The target was UPF0102 protein KA712_01870.

Target sequence: MSRRPPGPRSTGDPGPPERQVLGRRAEELALASLSREGLQLVCRNWRRPEGELDLVMREGDTCVFVEVRSRTGTDRGHPLETVTRAKRAQVVRAARHFLAEETVSATDFRFDVVAVTFDDEGAMVELVHVPDAFTTNE

Starting minibinder: PLPFLFLFHLIYKNDPNITKEEKIEMLKEEIEFAYQLKANYEKNKDKYTEEERKRFEKRFKENEKVVEEYKEELKKMQ

A model of the two together, with the target as the first chain:
């Protein structure tokens, strides 16, 4: 009598790098939150050599490009810190390529940020949606 | 929401460190983007309803005014 069979989960698969795991979780949380607000998903993780877009959403006649940010901890940096000029340029250029290649039934555009903060155990502490985050009236 | 052509307003209008050369390039990029959007619309126009086409065409007419403003701004800087 008898060995126990080996447990099916005692050998772990290699996971993605920690940064990629948190980024995917933040994106899922952002998508869920924006959907509850009434935005409809158009596209996720649109990637080209010119750049990438985390989430493309639609609200009525507006195509909404959403940059998702995540971090761990609450003692440094605010989730509402402005996106750098360089990062804004990257996102806007990616959005321009998207609009030149894709068909979206929207005649207006905007750029939003969703900032997600996780604690050290990986639980979400805060999610902040900043509409029109790329406006010039900072 | 902002007008169709708003990269200049989003990134550079209030940046105190933007160079004249950067502003010139950005304005040229905005004008080219306006033409690319219209070309993409014309290529795919049959994929839209009549109401959607009217909204797009009204917006493109409005964009023509913005393009002329950008061209005038380029003239002042050159």
């Amino acid at each position: 009598m008898s060995r126990r069979p080996p447990g099916p989960r005692s050998t772990g698969d290699p996971g993605p790098p920690e940064r990629q795991v948190l980024g995917r979780r933040a994106e899922e949380l952002a998508l869920a939150s924006l959907s509850r607000e009434g935005l409809q998903l158009v596209c996720r993780n649109w990637r080209r050599p010119e750049g990438e877009l985390d989430l493309v959403m639609r609200e009525g006649d507006t195509c909404v490009f959403v940059e998702v940010r995540s971090r761990t901890g609450t003692d440094r940096g605010h989730p509402l810190e402005t996106v750098t000029r360089a990062k804004r340029a990257q996102v806007v250029r990616a959005a321009r390529h998207f609009l030149a290649e894709e068909t979206v039934s929207a005649t207006d555009f905007r750029f939003d940020v969703v900032a997600v903060t996780f604690d050290d155990e990986g639980a979400m502490v805060e999610l902040v949606h900043v509409p029109d985050a790329f406006t010039t009236n900072e | 929401p902002l007008p169709f052509l708003f990269l200049f307003h989003l990134i550079y209008k209030n940046d105190p460190n933007i160079t004249k050369e950067e502003k010139i390039e950005m304005l040229k990029e905005e004008i080219e983007f306006a033409y690319q959007l219209k070309a993409n619309y014309e290529k795919n126009k049959d994929k839209y309803t009549e109401e959607e086409r009217k909204r797009f065409e009204k917006r493109f007419k409005e964009n023509e005014k913005v393009v002329e403003e950008y061209k005038e701004e380029l003239k002042k800087m050159q």

All structures and changes in binding described here were predicted by a computational model, not measured.

## Candidate 1

H9Y/E29K/E52A ranked far lower than the starting design, and no reliable pose emerged. In the original binder, E29 on helix 1 formed a salt bridge with target R93, E52 on helix 2 hydrogen-bonded to target S105, and H9 had no persistent partner. Lysine would put like charges together and alanine cannot make the side-chain hydrogen bond, so either could have contributed.

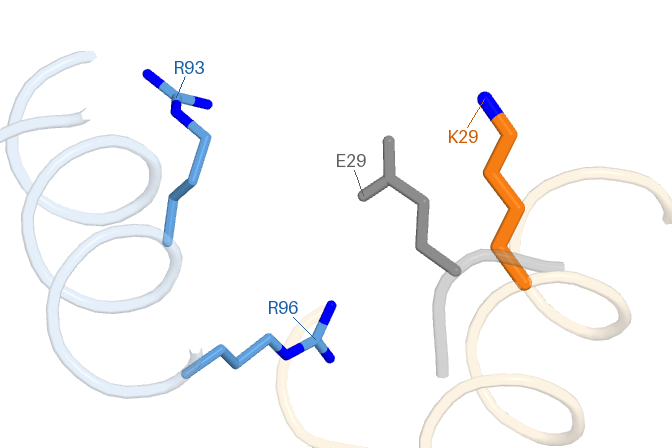
E29K beside target R93 and R96, with the old side chain gray, the new one orange and target residues blue. These views use one predicted model apiece and draw its polar contacts as dashes; a bond that most other predictions lack is treated as absent in the text.

## Candidate 2

I11D/I18E/N40T also ranked far below the start and could not be placed with confidence. The binder's loop residue I11 had packed against target R85, A89 and V92, a partly nonpolar patch probably ill suited to aspartate, while I18 only grazed target R85. On helix 1, binder N40 had hydrogen-bonded to the backbone of target L99 and E102, which the shorter, branched threonine might not reach.

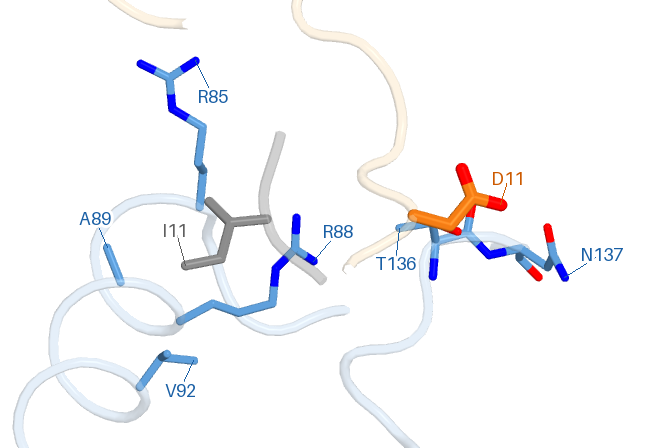
I11D laid onto the earlier pose, near target R85, A89 and V92.

## Candidate 3

L5R/Y12P/F56M ranked higher and became the best design so far. Binder position 5 had no lasting contact before or after, and proline gave up Y12's packing on target R85. On helix 2, F56 had rested on target A106 and T107, whereas methionine only brushed V104 through T107.

The gains lay elsewhere. The pose shifted, binder L2 made a main-chain hydrogen bond with target F109 and packed on T135, and binder F6 gained a backbone hydrogen bond to target T136. Some packing on target A89 and V92 was lost. Reseating the N-terminal loop plausibly explained the improvement, though no single substitution could be credited.

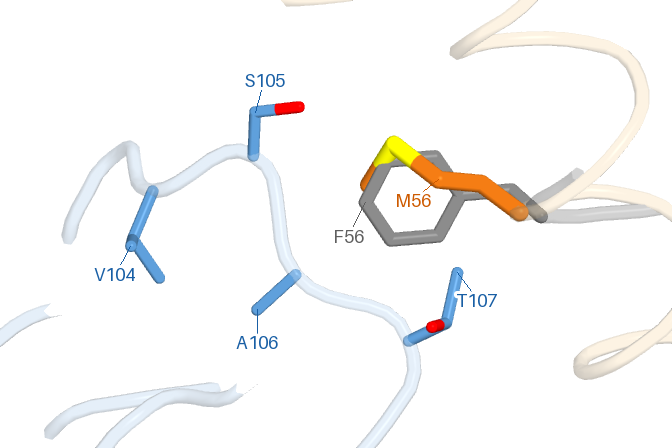
F56M beside target V104, S105, A106 and T107.

## Candidate 4

Adding F8Y/E52P to candidate 3 sent it far down the ranking and left the pose uncertain. Binder F8 had only skimmed target R96 and N137, but binder E52 held a salt bridge to target R58 and a hydrogen bond to S105. Proline offers neither and tends to disrupt helices, making it the likelier culprit.

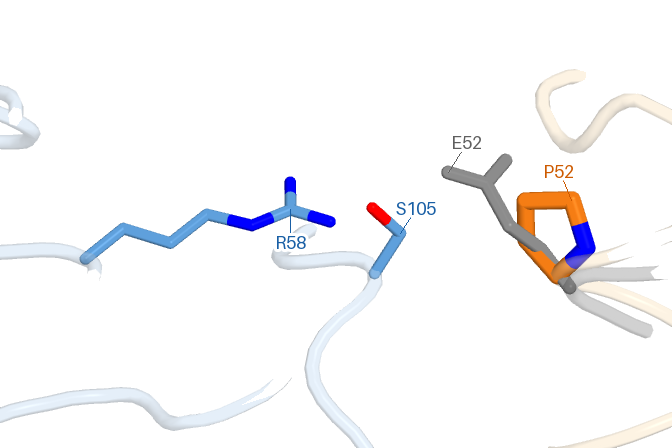
E52P with target R58 and S105.

## Candidate 5

L2P/F4S/Y48F ranked far lower than candidate 3. Proline, which lacks an amide hydrogen, lost binder L2's main-chain bond to target F109. Binder F4 had lain across target L99 and A106 through F109, pairing its backbone with T107; serine contacted only target D108. In the loop between the binder's helices, F48 kept tyrosine's packing on target T103 and S105 and added V104, so the damage appeared to be N-terminal.

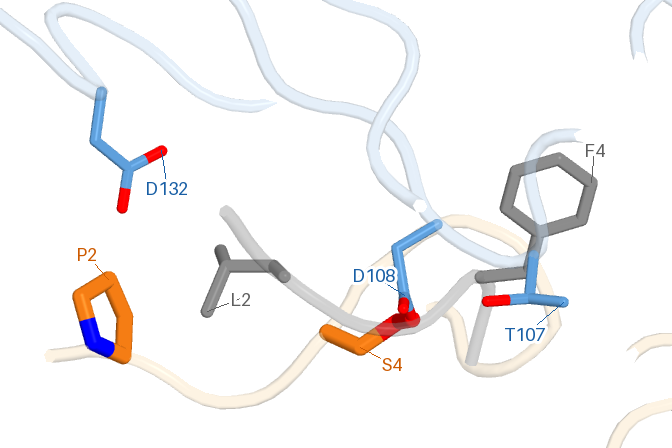
F4S and L2P near target T107, D108 and D132, with the old binder laid onto the new pose.

## Candidate 6

With L2G/E30L/Q36R, the design again ranked far lower. Glycine kept none of binder L2's hold on target F109 and T135, perhaps because it lacks a side chain and loosens the backbone. On helix 1, leucine replaced E30's salt bridge to target R96 with simple packing. Binder R36 sat more closely against target A100 than glutamine had, so the other two substitutions seemed more suspect.

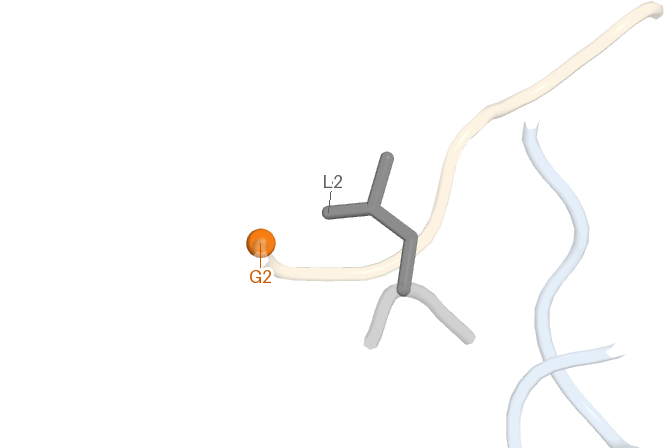
L2G, with the old binder laid onto the new pose and no target residue near enough to draw.

## Candidate 7

P3N/N40K/R59N fell far below candidate 3, with no dependable pose. Binder P3 had made only glancing contacts, but R59 on helix 2 had bonded to the backbone of target T107 and formed a salt bridge with D108. Asparagine lacks that reach and charge. Lysine was also unlikely to reproduce the bonds from binder N40's compact amide to target L99 and E102.

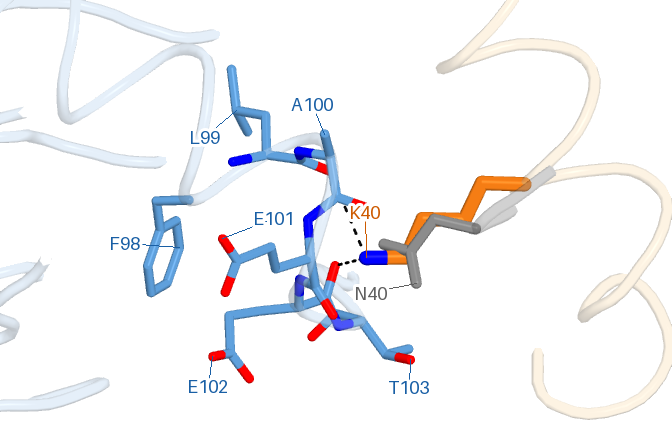
N40K among target residues F98 through T103.

## Candidate 8

E30M/N40K likewise ranked far lower and gave no convincing complex. Methionine removed the binder charge that had paired with target R96, while lysine again replaced the amide that bonded to the target backbone. Suspicion of changes at binder N40 grew, although none had been tested alone.

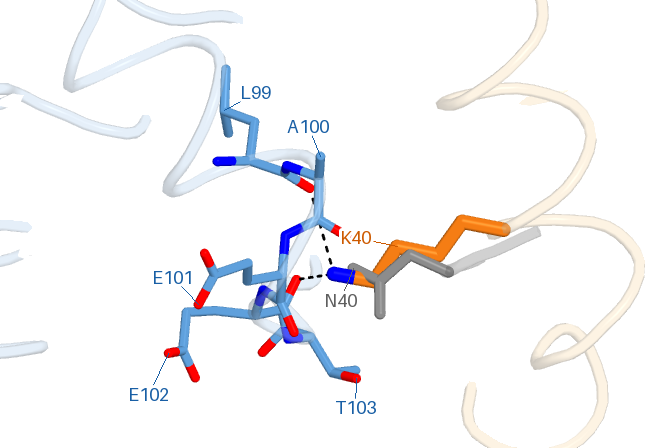
N40K beside target residues L99 through T103.

## Candidate 9

Q36R/Y48F ranked higher than candidate 3 and was carried forward as the best design so far. Where binder Q36 had hardly reached target A100, the longer arginine packed against it and hydrogen-bonded to target H97. Binder F48 again added target V104 to its contacts with T103 and S105, suggesting that a ring without the hydroxyl fitted this loop well. Binder H9 lost its packing on target R96.

Both substitutions had appeared in poorly ranked designs, candidates 5 and 6, which pointed to their companions as the problem there. Their separate contributions here remained unresolved.

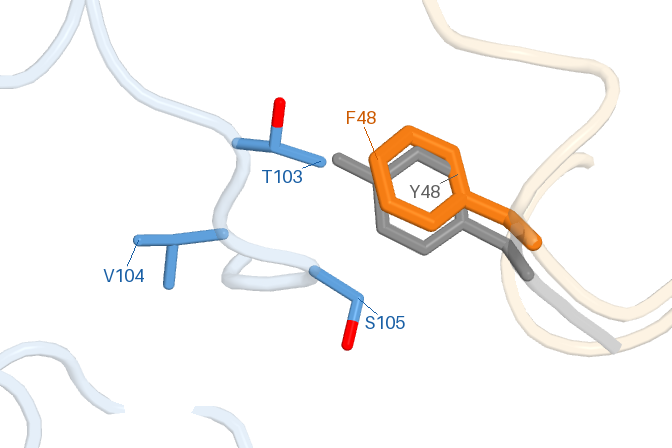
Y48F against target T103, V104 and S105.

## Candidate 10

F8V/F33W/R55H ranked far lower than candidate 9. Valine lost binder F8's backbone hydrogen bond to target N137, and histidine traded binder R55's salt bridge with target D61 for packing on T107. On helix 1, tryptophan extended F33's contact with target R96 to H97 and A100. That broader footprint evidently did not offset the losses, which included the bond between binder L2 and target F109.

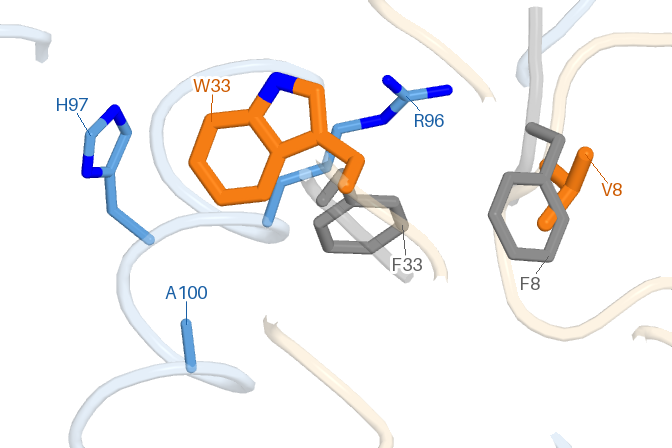
F33W and F8V with target R96, H97 and A100.

## Candidate 11

F4G/E52Q/N63M ranked lower than candidate 9. Glycine lost binder F4's packing and its backbone pairing with target T107, and binder L2's bond to target F109 went too. On helix 2, Q52 hydrogen-bonded to target D61 and the S105 backbone, while position 63 stayed out of steady contact. Those bonds, with new packing by binder L7 on target A95, R96 and F111, may have cushioned the fall.

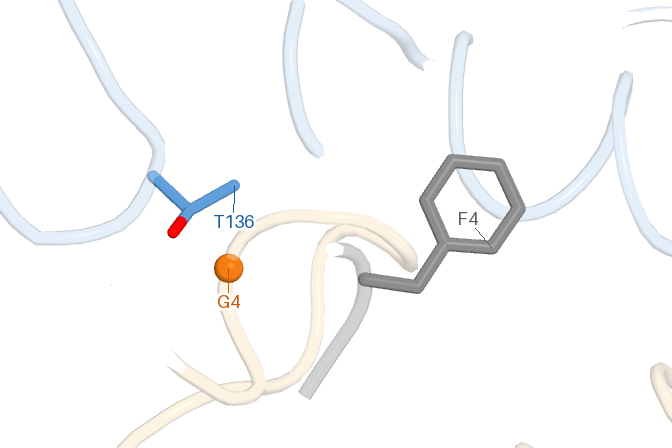
F4G near target T136, with the old binder laid onto the new pose.

## Candidate 12

F4G/F6P/H9E landed far below the best design so far. Binder G4 and P6 only brushed the target strand around F109, where both phenylalanines had packed. Binder E9 made a backbone hydrogen bond to target T136 in place of histidine's packing. The pose shifted, and binder R5 replaced L2 as the backbone partner of target F109, suggesting that the rings had helped keep the loop in register.

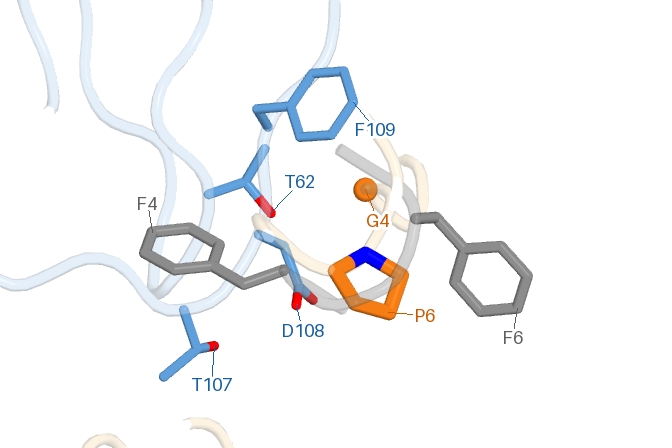
F4G and F6P near target T62 and T107 through F109, with the old binder laid onto the new pose.

## Candidate 13

A far lower ranking also followed P3N/H9E. Binder N3 gained a backbone hydrogen bond to target D108, but neighbouring F4 lost its bond to target T107 and its packing on A106. Binder E9 gave up histidine's packing on target T136. Although P3 had scarcely touched the target, its rigidity may have positioned F4.

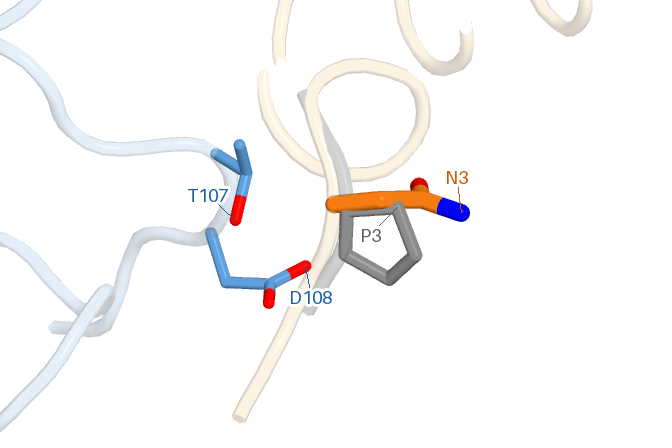
P3N beside target T107 and D108.

## Candidate 14

P3N/F6P ranked far below candidate 9. This time binder N3 found no stable partner, while P6 still packed on target F109 but lacked F6's backbone bond to target T136. Binder P1 came away from target T62 and R110, and binder L2 lost its main-chain bond. Moving the proline along the loop probably disturbed the shape supporting these contacts.

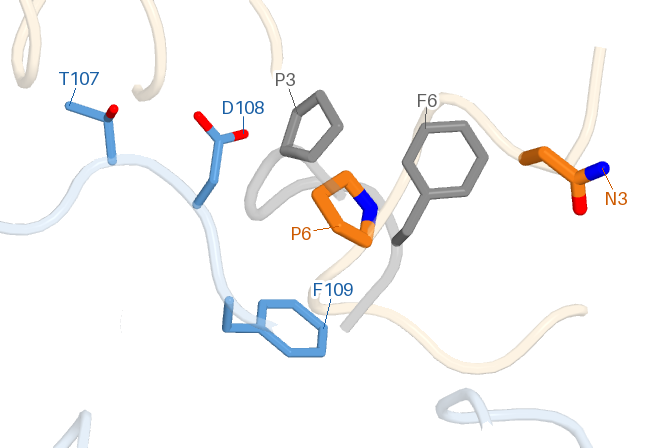
F6P and P3N with target T107, D108 and F109.

## Candidate 15

L37F/N40D ranked far lower, and its pose was unresolved. On helix 1, binder L37 had packed on target L99, where phenylalanine might be too bulky. Aspartate matches binder N40 in size but cannot donate side-chain hydrogen bonds to backbone carbonyls, and it would bring negative charge near target E101 and E102.

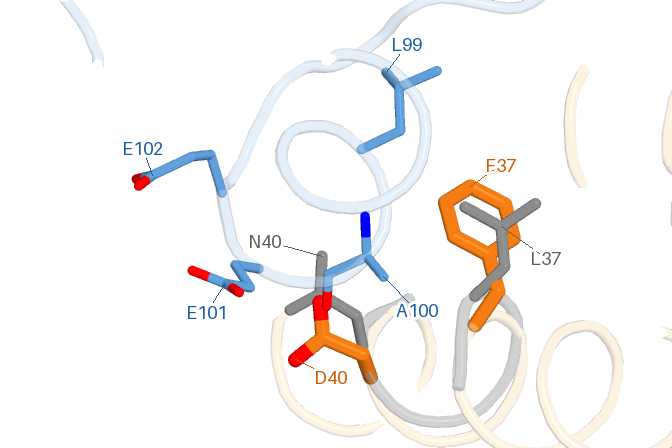
N40D and L37F laid onto the earlier pose, beside target L99 through E102.

## Candidate 16

H9Y/E30Q/F33H came out far lower than candidate 9, without a trustworthy pose. Binder E30 and F33 had both engaged target R96, through a salt bridge and packing respectively. Neutral glutamine and the smaller, more polar histidine would be expected to weaken both interactions. Tyrosine may also have upset binder H9's packing on target T136.

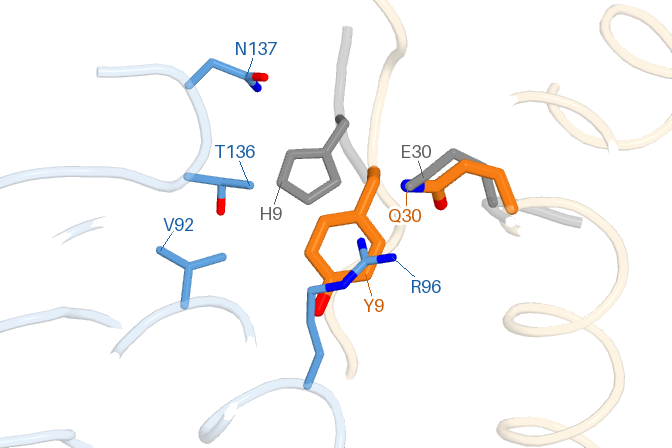
H9Y and E30Q laid onto the earlier pose, near target V92, R96, T136 and N137.

## What the predictions favor

Candidate 9 was the best overall. It carried L5R/Y12P/Q36R/Y48F/F56M, ranked far higher than the start and had a confidently predicted interface.

Final sequence: PLPFRFLFHLIPKNDPNITKEEKIEMLKEEIEFAYRLKANYEKNKDKFTEEERKRMEKRFKENEKVVEEYKEELKKMQ

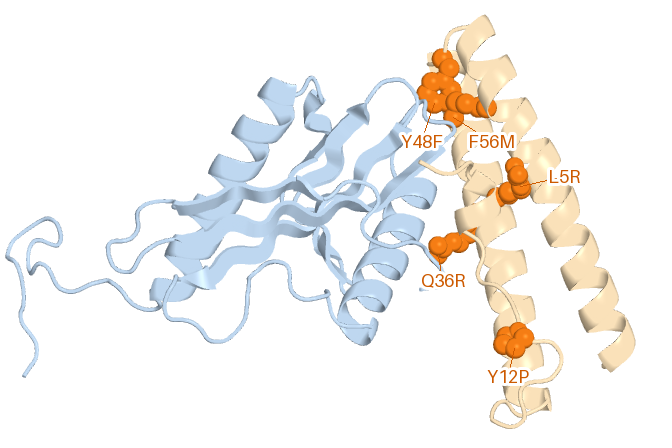
The final complex, with the target pale blue, the binder pale orange and side chains that differ from the start as orange spheres.

The predictions favored an N-terminal binder loop lying along target T107 through F109, with leucine at 2 and phenylalanine at 4 supplying both backbone pairing and hydrophobic packing, supported by P3 and F6. On binder helix 1, they favored an acid at 30 and phenylalanine at 33 against target R96, arginine at 36 reaching target H97, leucine at 37 on target L99, and asparagine at 40 bonding to the target backbone. Binder F48 covered target T103 through S105, while binder E52, R55 and R59 supplied polar partners for target S105, D61 and D108, respectively.

The predictions disfavored stripping side chains or moving prolines within binder positions 2 to 6, replacing N40, and removing charges that paired with the target. Extra contacts did not rescue candidates that lost the loop's backbone pairing. Because every candidate combined substitutions, these preferences for individual positions remained inferences.